Side-chain swaps in a minibinder against a biotin/lipoyl attachment domain-containing protein

The target is a biotin/lipoyl attachment domain-containing protein from Chloroflexales, and the sequence shown may be only part of it. Its binding site consists mostly of β-strands rich in nonpolar side chains, along with some loops.

Target sequence: MRKLLVTIDGTEFQVQVPEVPDSDGFFTVMVNGQPMRTALSSLADSEVLEWAMVNSRPYELQIDHELRWIQSRHGRHNVQVRDQDSRISHPRSTDGRIKAPIPGVVVRVLVDVGQEVELDQPLLVLEAMKMENEIRATRAGRIASLNATPGRAVQLGTLLAEIV

The binder has 84 residues and four helices, and meets the target mainly through helices 1, 3 and 4.

Starting binder sequence: RLERLYNMFAQELSKKSKEAFKEFEKVFERAAELFLKGEISGSEMFDRLVDVFRKYNGDDDDDDGPDDPLVLVAVAAGMLYYNR

Predicted starting complex, target first:
């Protein structure tokens, strides 16, 4: 079983998946201890449309190729999946603190912890007042921490990232 | 792809009854033919298959409710598994 951390619209779930699917193409995902028997299929490589069977119930979904979102007939959900081996560096910052300039919702995160960035390099995107706002680096350096997850609401002044 | 979709539904319906499986085969064959000809969309094909499934499955009363986050999590985990 592989252990994953999956975030849907800002809510984190602990997930366990088998290393290989069953011979019938199904696999049982454990989500916070609940079994979810799952199979996926798509009709064409040129479309993002996916058909899913979960616990004997069929769903039609649109799934981002880079798995940043899943969309149903009822709306789009922000997604982040991380292997349990992912680590966030401990912050050491006194300079380079990147704070939300306005309240909004994180739409995308464009950098990772440990990544080198240049001054004015886009780090993440907030949606506010129906507009996307790029949050850019205030200095060159390395990303020491990220406190932003796609789909998470943030307030004015929320610490989003630290550059060292 | 169509074979995998067929197997996904067929495995679940064969657990219900021979009648369910037989109706599914008929509906799938027709819907797949129309889809491949471009005469119906993938969503319309899905709807036709789901109609058969719900007719015989008898367990779901909320096919239009809010998205269950557990379902979305399971799908996301599966995409890492198959999409790579």
């Amino acid at each position: 079983m592989r252990k994953l951390l999956v975030t849907i619209d800002g809510t984190e779930f602990q997930v366990q998946v088998p290393e290989v699917p069953d011979s019938d193409g199904f696999f049982t995902v454990m989500v916070n201890g609940q079994p979810m028997r799952t199979a996926l299929s798509s009709l064409a490589d040129s479309e993002v449309l996916e058909w899913a069977m979960v616990n004997s119930r069929p769903y039609e979904l649109q799934i981002d190729h880079e798995l940043r979102w899943i969309q149903s007939r009822h709306g789009r959900h922000n997604v982040q999946v991380r292997d349990q081996d992912s680590r966030i560096s401990h912050p050491r910052s006194t300079d380079g603190r990147i704070k939300a300039p306005i309240p909004g919702v994180v739409v995308r995160v464009l950098v990772d912890v440990g990544q080198e960035v240049e001054l004015d390099q886009p780090l993440l995107v907030l949606e506010a007042m129906k507009m996307e706002n790029e949050i850019r680096a205030t200095r060159a350096g390395r990303i020491a921490s990220l406190n932003a997850t796609p789909g998470r609401a943030v307030q004015l002044g929320t610490l989003l990232a630290e550059i060292v | 792809r169509l074979e995998r979709l067929y197997n996904m539904f067929a495995q679940e319906l064969s657990k219900k009854s021979k009648e369910a499986f037989k109706e599914f085969e008929k509906v799938f064959e027709r819907a797949a033919e129309l889809f491949l000809k471009g005469e119906i969309s993938g969503s319309e094909m899905f709807d036709r298959l789901v109609d058969v499934f719900r007719k015989y499955n008898g367990d779901d009363d909320d096919d239009d409710g809010p998205d269950d986050p557990l379902v979305l999590v399971a799908v996301a985990a599966g995409m890492l598994y198959y999409n790579r």

Each candidate is made from the working design, the best so far, and compared with it. All structures and binding effects here come from computation, not measurement.

1. L80F+Y82T is predicted to leave binding unchanged. In binder helix 4, Phe80 keeps leucine's contacts with target Leu4, Leu67 and Val81 and adds Asp83. The smaller Thr82 loses target Pro21 and only grazes Phe27. Gain and loss may cancel, or neither may matter.

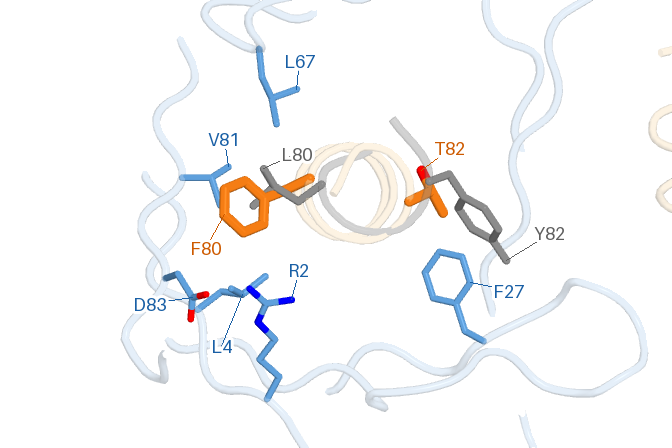
L80F+Y82T, with old side chains gray, new ones orange and target residues, including Leu4, Phe27 and Leu67, blue. Throughout, dashed lines are the polar contacts of just the one model drawn; the text follows the consensus of the predictions, so the two can differ.

2. With F53Y, the binder is about as likely to bind, by the model. This helix 3 ring still lies against target Met53, Ser56 and Pro58. Its new hydroxyl bonds to the Ser56 backbone, perhaps merely replacing a hydrogen bond to water.

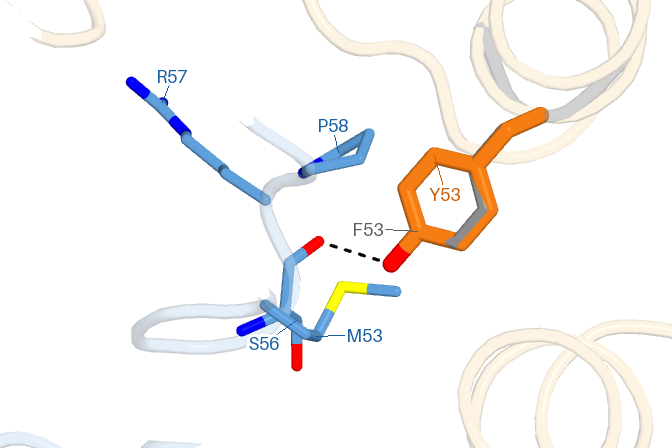
F53Y beside target Met53, Ser56 and Pro58.

3. R1S+F53N is predicted to boost binding and becomes the working design. Where binder Arg1 only brushed the target, Ser1 forms a backbone-to-backbone hydrogen bond with target Ser42. Binder Asn53 trades the ring's contacts for a hydrogen bond to the target's Ser56 backbone. Either swap could be responsible, and the gain comes despite a lost salt bridge between binder Asp47 and target Arg73.

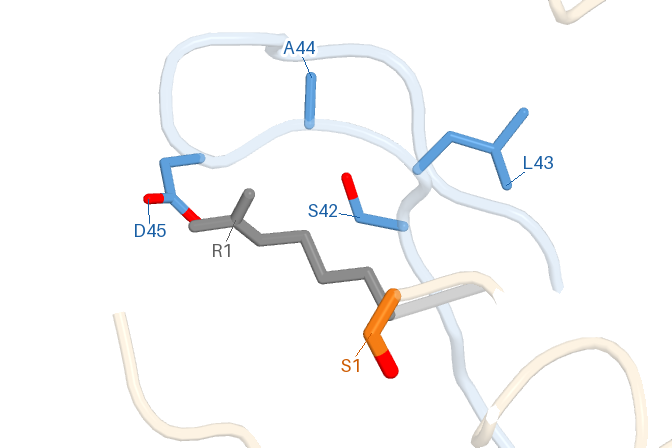
R1S beside target Ser42, Leu43 and Ala44.

4. L2F has no appreciable effect on predicted binding. Leucine and phenylalanine both rest against target Leu43 from the start of helix 1, so the ring finds no new partner.

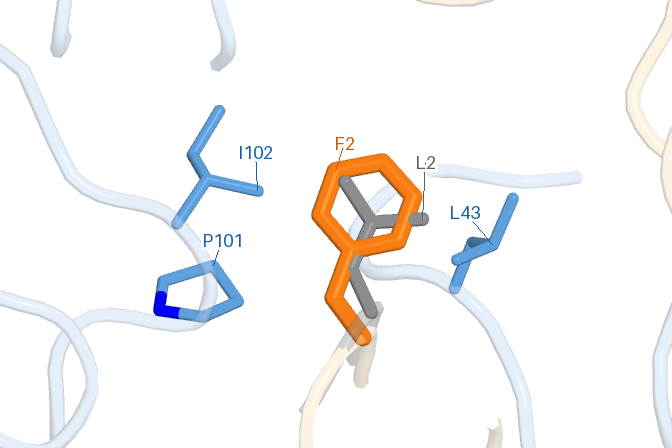
L2F near target Leu43, Pro101 and Ile102.

5. R4H+E12D leaves the binder no more likely to bind, by the model. In helix 1, His4 skims target Ser41 as arginine did. The shorter Asp12 loses target Phe26 and Met53 but keeps the hydrogen bond to Ser56, which may be the more useful interaction.

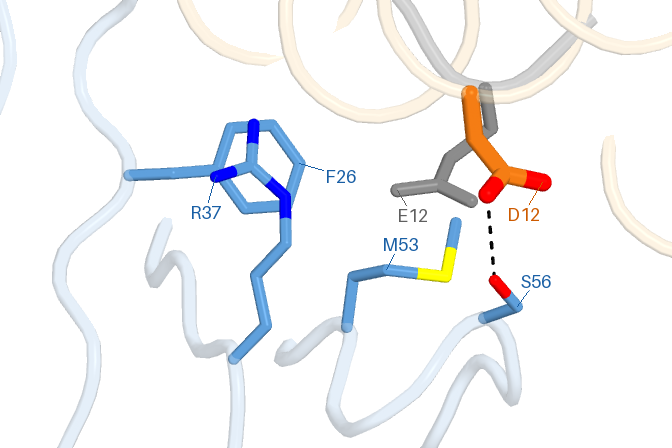
E12D among target Phe26, Arg37, Met53 and Ser56.

6. D60Y makes the binder more likely to bind, by the model, and is carried forward. Aspartate in this binder loop hardly reached target Arg57, whereas tyrosine lies against both Arg57 and Pro58. Aromatic rings suit arginine's flat end and proline's ring, so added buried surface plausibly explains the gain.

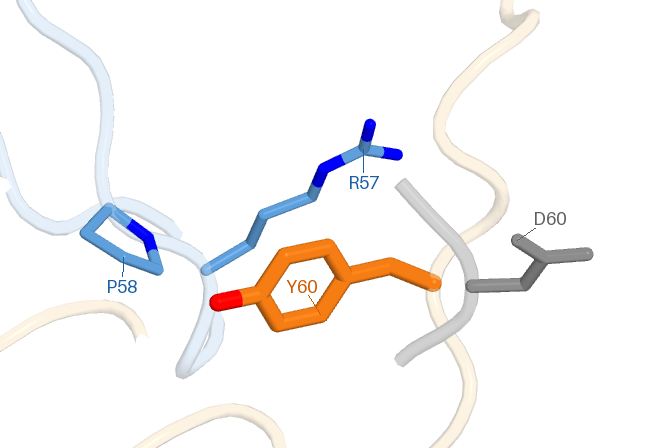
D60Y beside target Arg57 and Pro58.

7. F35Y is predicted to be neutral for binding. The helix 2 ring touches target Leu43 as before, and the hydroxyl finds no target partner.

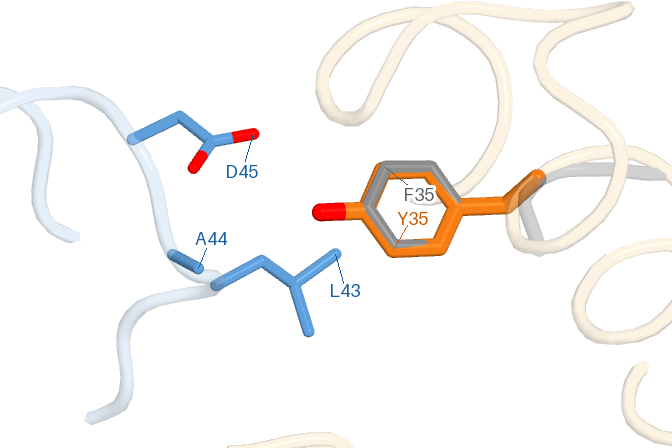
F35Y near target Leu43, Ala44 and Asp45.

8. F35H also leaves predicted binding level. The smaller, more polar histidine still reaches target Leu43, suggesting that this contact accepts various rings.

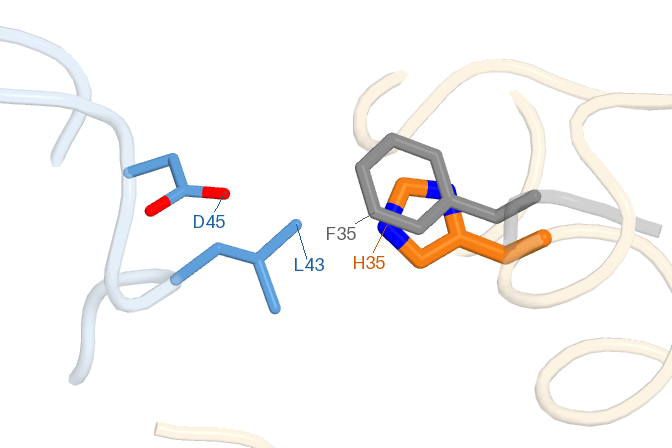
F35H near target Leu43 and Asp45.

9. The A10M candidate is about as likely to bind as the working design, by the model. Neither side chain at this helix 1 position makes lasting contact with the target, so the extra length apparently goes unused.

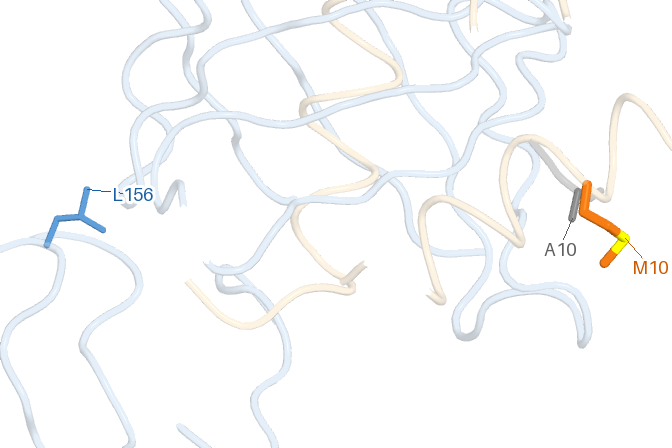
A10M with target Leu156.

10. E12D+D67K is predicted neither to boost nor to diminish binding. Binder Asp12 again keeps the bond to target Ser56. In the binder loop, Lys67 stays against target His74 but loses aspartate's hydrogen bonds to Ser72 and His77. Those bonds may be dispensable, or offset by changes such as a new one from binder Tyr82 to the target's Gly25 backbone.

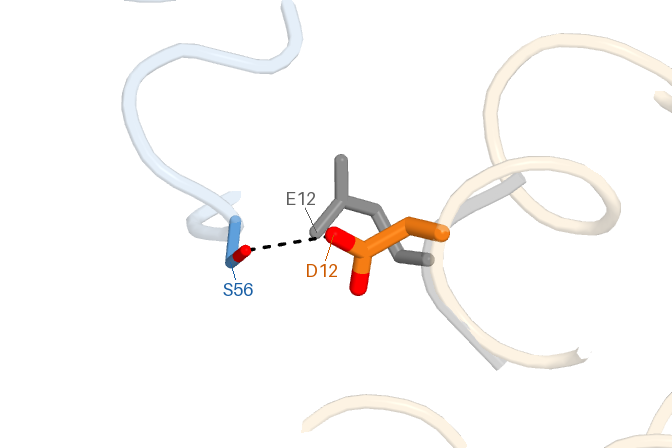
E12D beside target Ser56.

11. E29I+D64I makes little difference to predicted binding. Ile29 in helix 2 loses glutamate's contact with target Met129. In the binder loop, Ile64 replaces a salt bridge to target Arg57 with a hydrogen bond from its own backbone, so a charge here seems optional.

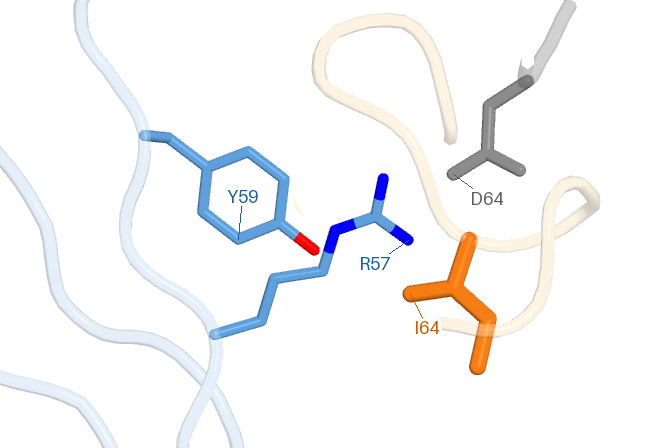
D64I near target Arg57 and Tyr59.

12. Y6V+A74I is predicted to diminish binding. Val6 in helix 1 loses tyrosine's contact with target Ile102. In helix 4, Ala74 sits against target Val29 and Met36, and isoleucine also meets Val31, Thr38 and Val54. These added contacts may reflect crowding, though either swap could cause the decline.

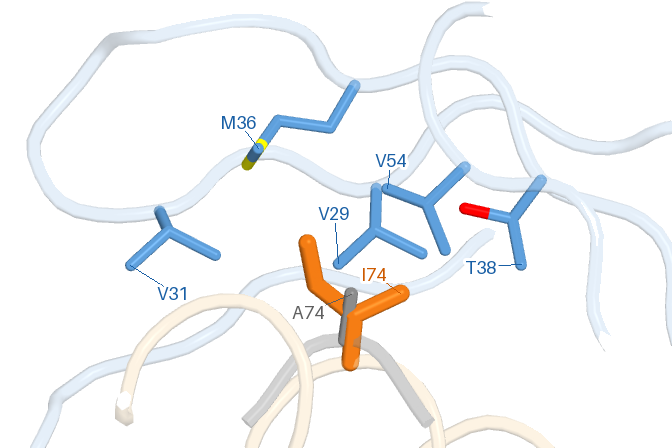
A74I among target Val29, Val31, Met36, Thr38 and Val54.

13. With F46Y+A74L, the binder is far less likely to bind, by the model. In helix 3, Phe46 spans target Trp51, Pro58, Tyr59 and Glu60. Tyrosine bonds to the Tyr59 backbone but stays nestled only against Trp51. Binder Leu74 additionally reaches target Thr38 and Val54. Lost ring contacts, excess bulk or both could be at fault.

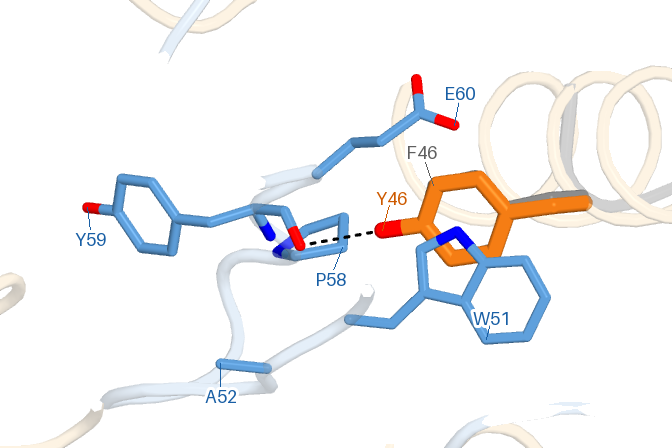
F46Y among target Trp51, Pro58, Tyr59 and Glu60.

14. Q11S holds predicted binding steady. In helix 1, serine remains against target Asp24 and Phe26, loses Leu156, and forms hydrogen bonds with Asp24 and Arg37, apparently an even trade.

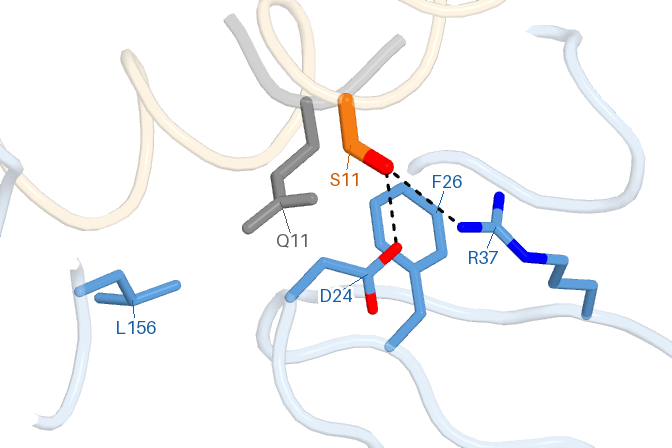
Q11S near target Asp24, Phe26, Arg37 and Leu156.

15. S1L+Y6T is predicted to diminish binding sharply. Binder Leu1 loses the backbone bond to target Ser42 and only skims that loop, while binder Thr6 loses target Ile102. Both candidates that shorten Tyr6 fare worse, hinting that its ring matters, but neither changes it alone.

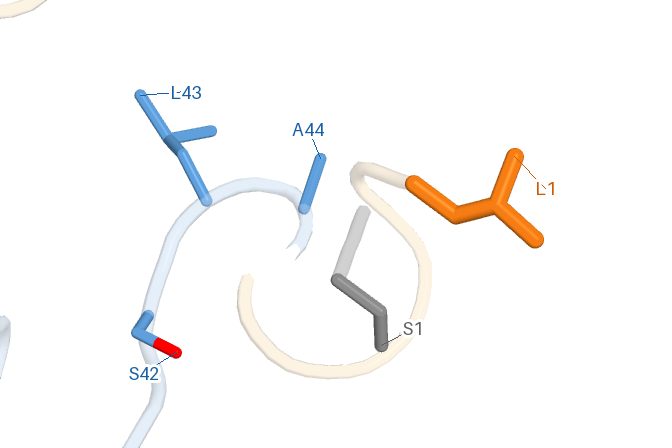
S1L beside target Ser42, Leu43 and Ala44.

16. A74L alone makes the binder far less likely to bind, by the model. Leucine adds target Val31 and Val54 to alanine's contacts, but binder Ala77 loses target Val29 and binder Tyr81 loses target Pro21. The bulk probably keeps helix 4 from settling against the strands. This swap could explain candidate 13 without any harm from F46Y.

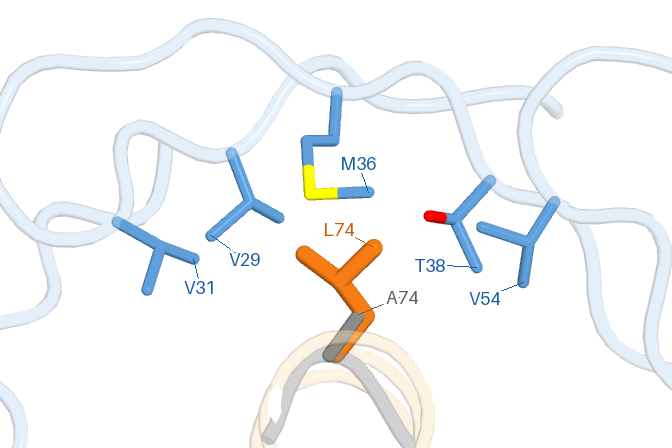
A74L among target Val29, Val31, Met36, Thr38 and Val54.

17. P69L leaves predicted binding essentially the same. Near the start of helix 4, leucine touches target Phe13 as proline did. Binder Asp67 loses its bonds to target Ser72 and His77, perhaps balanced by new contacts farther along the helix, including binder Tyr81 with target Leu4.

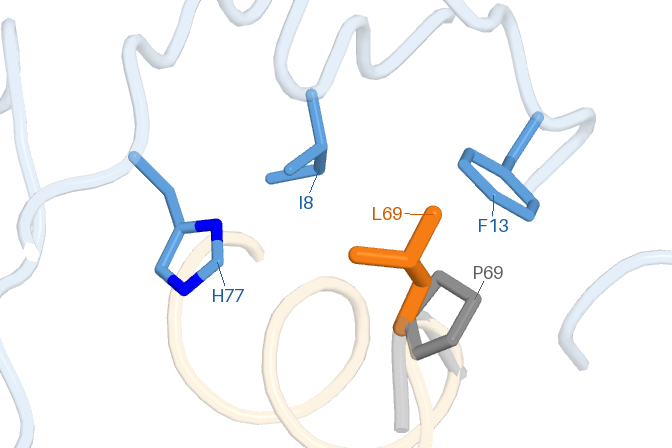
P69L near target Ile8, Phe13 and His77.

18. N57F+A77V is predicted to boost binding and is kept. In helix 3, Phe57 rests against target Ser56, which asparagine scarcely reached. In helix 4, Val77 meets target Leu4 and Val17, where alanine touched Val29. Both add nonpolar surface that may fill available space, but their contributions cannot be separated.

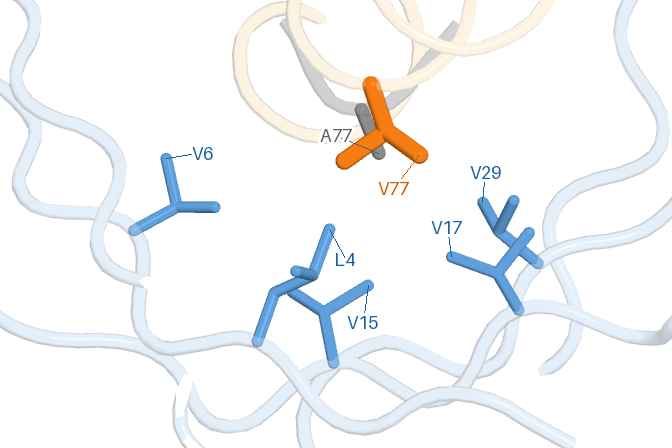
A77V among target Leu4, Val6, Val15, Val17 and Val29.

The best design overall is candidate 18, carrying R1S+F53N+N57F+D60Y+A77V. By the model, it is far more likely to bind than the starting binder, and its interface is predicted with confidence.

Final binder sequence: SLERLYNMFAQELSKKSKEAFKEFEKVFERAAELFLKGEISGSEMFDRLVDVNRKYFGDYDDDDGPDDPLVLVAVAVGMLYYNR

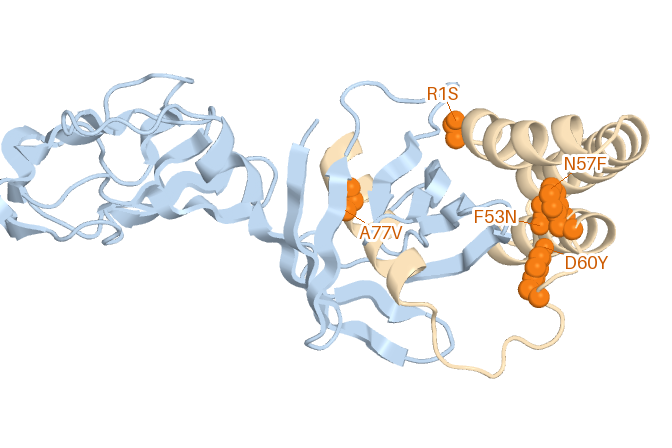
The final complex, with the target pale blue, the binder pale orange and side chains that differ from the start as orange spheres.

The predictions favor a nonpolar helix 4 fitted closely to the target's strands through binder Leu70, Val71, Leu72, Val73, Val75, Met79 and Leu80. A second nonpolar group, binder Leu5, Met8, Phe9 and Phe46, covers target Trp51, Met53 and Pro58. Most of these roles rest on modelled contacts alone. Around them, the predictions favor tyrosine at binder position 60, against target Arg57 and Pro58. They also favor, as pairs, the small polar Ser1 with Asn53 and the nonpolar Phe57 with Val77.

Binder positions 2, 10, 11, 35 and 69 tolerate the swaps tried without predicted benefit. The clearest thing to avoid is bulk at position 74, where alanine is favored even though larger side chains touch more of the target. Less certainly, the predictions discourage shortening binder Tyr6 or giving up the backbone hydrogen bond to target Ser42.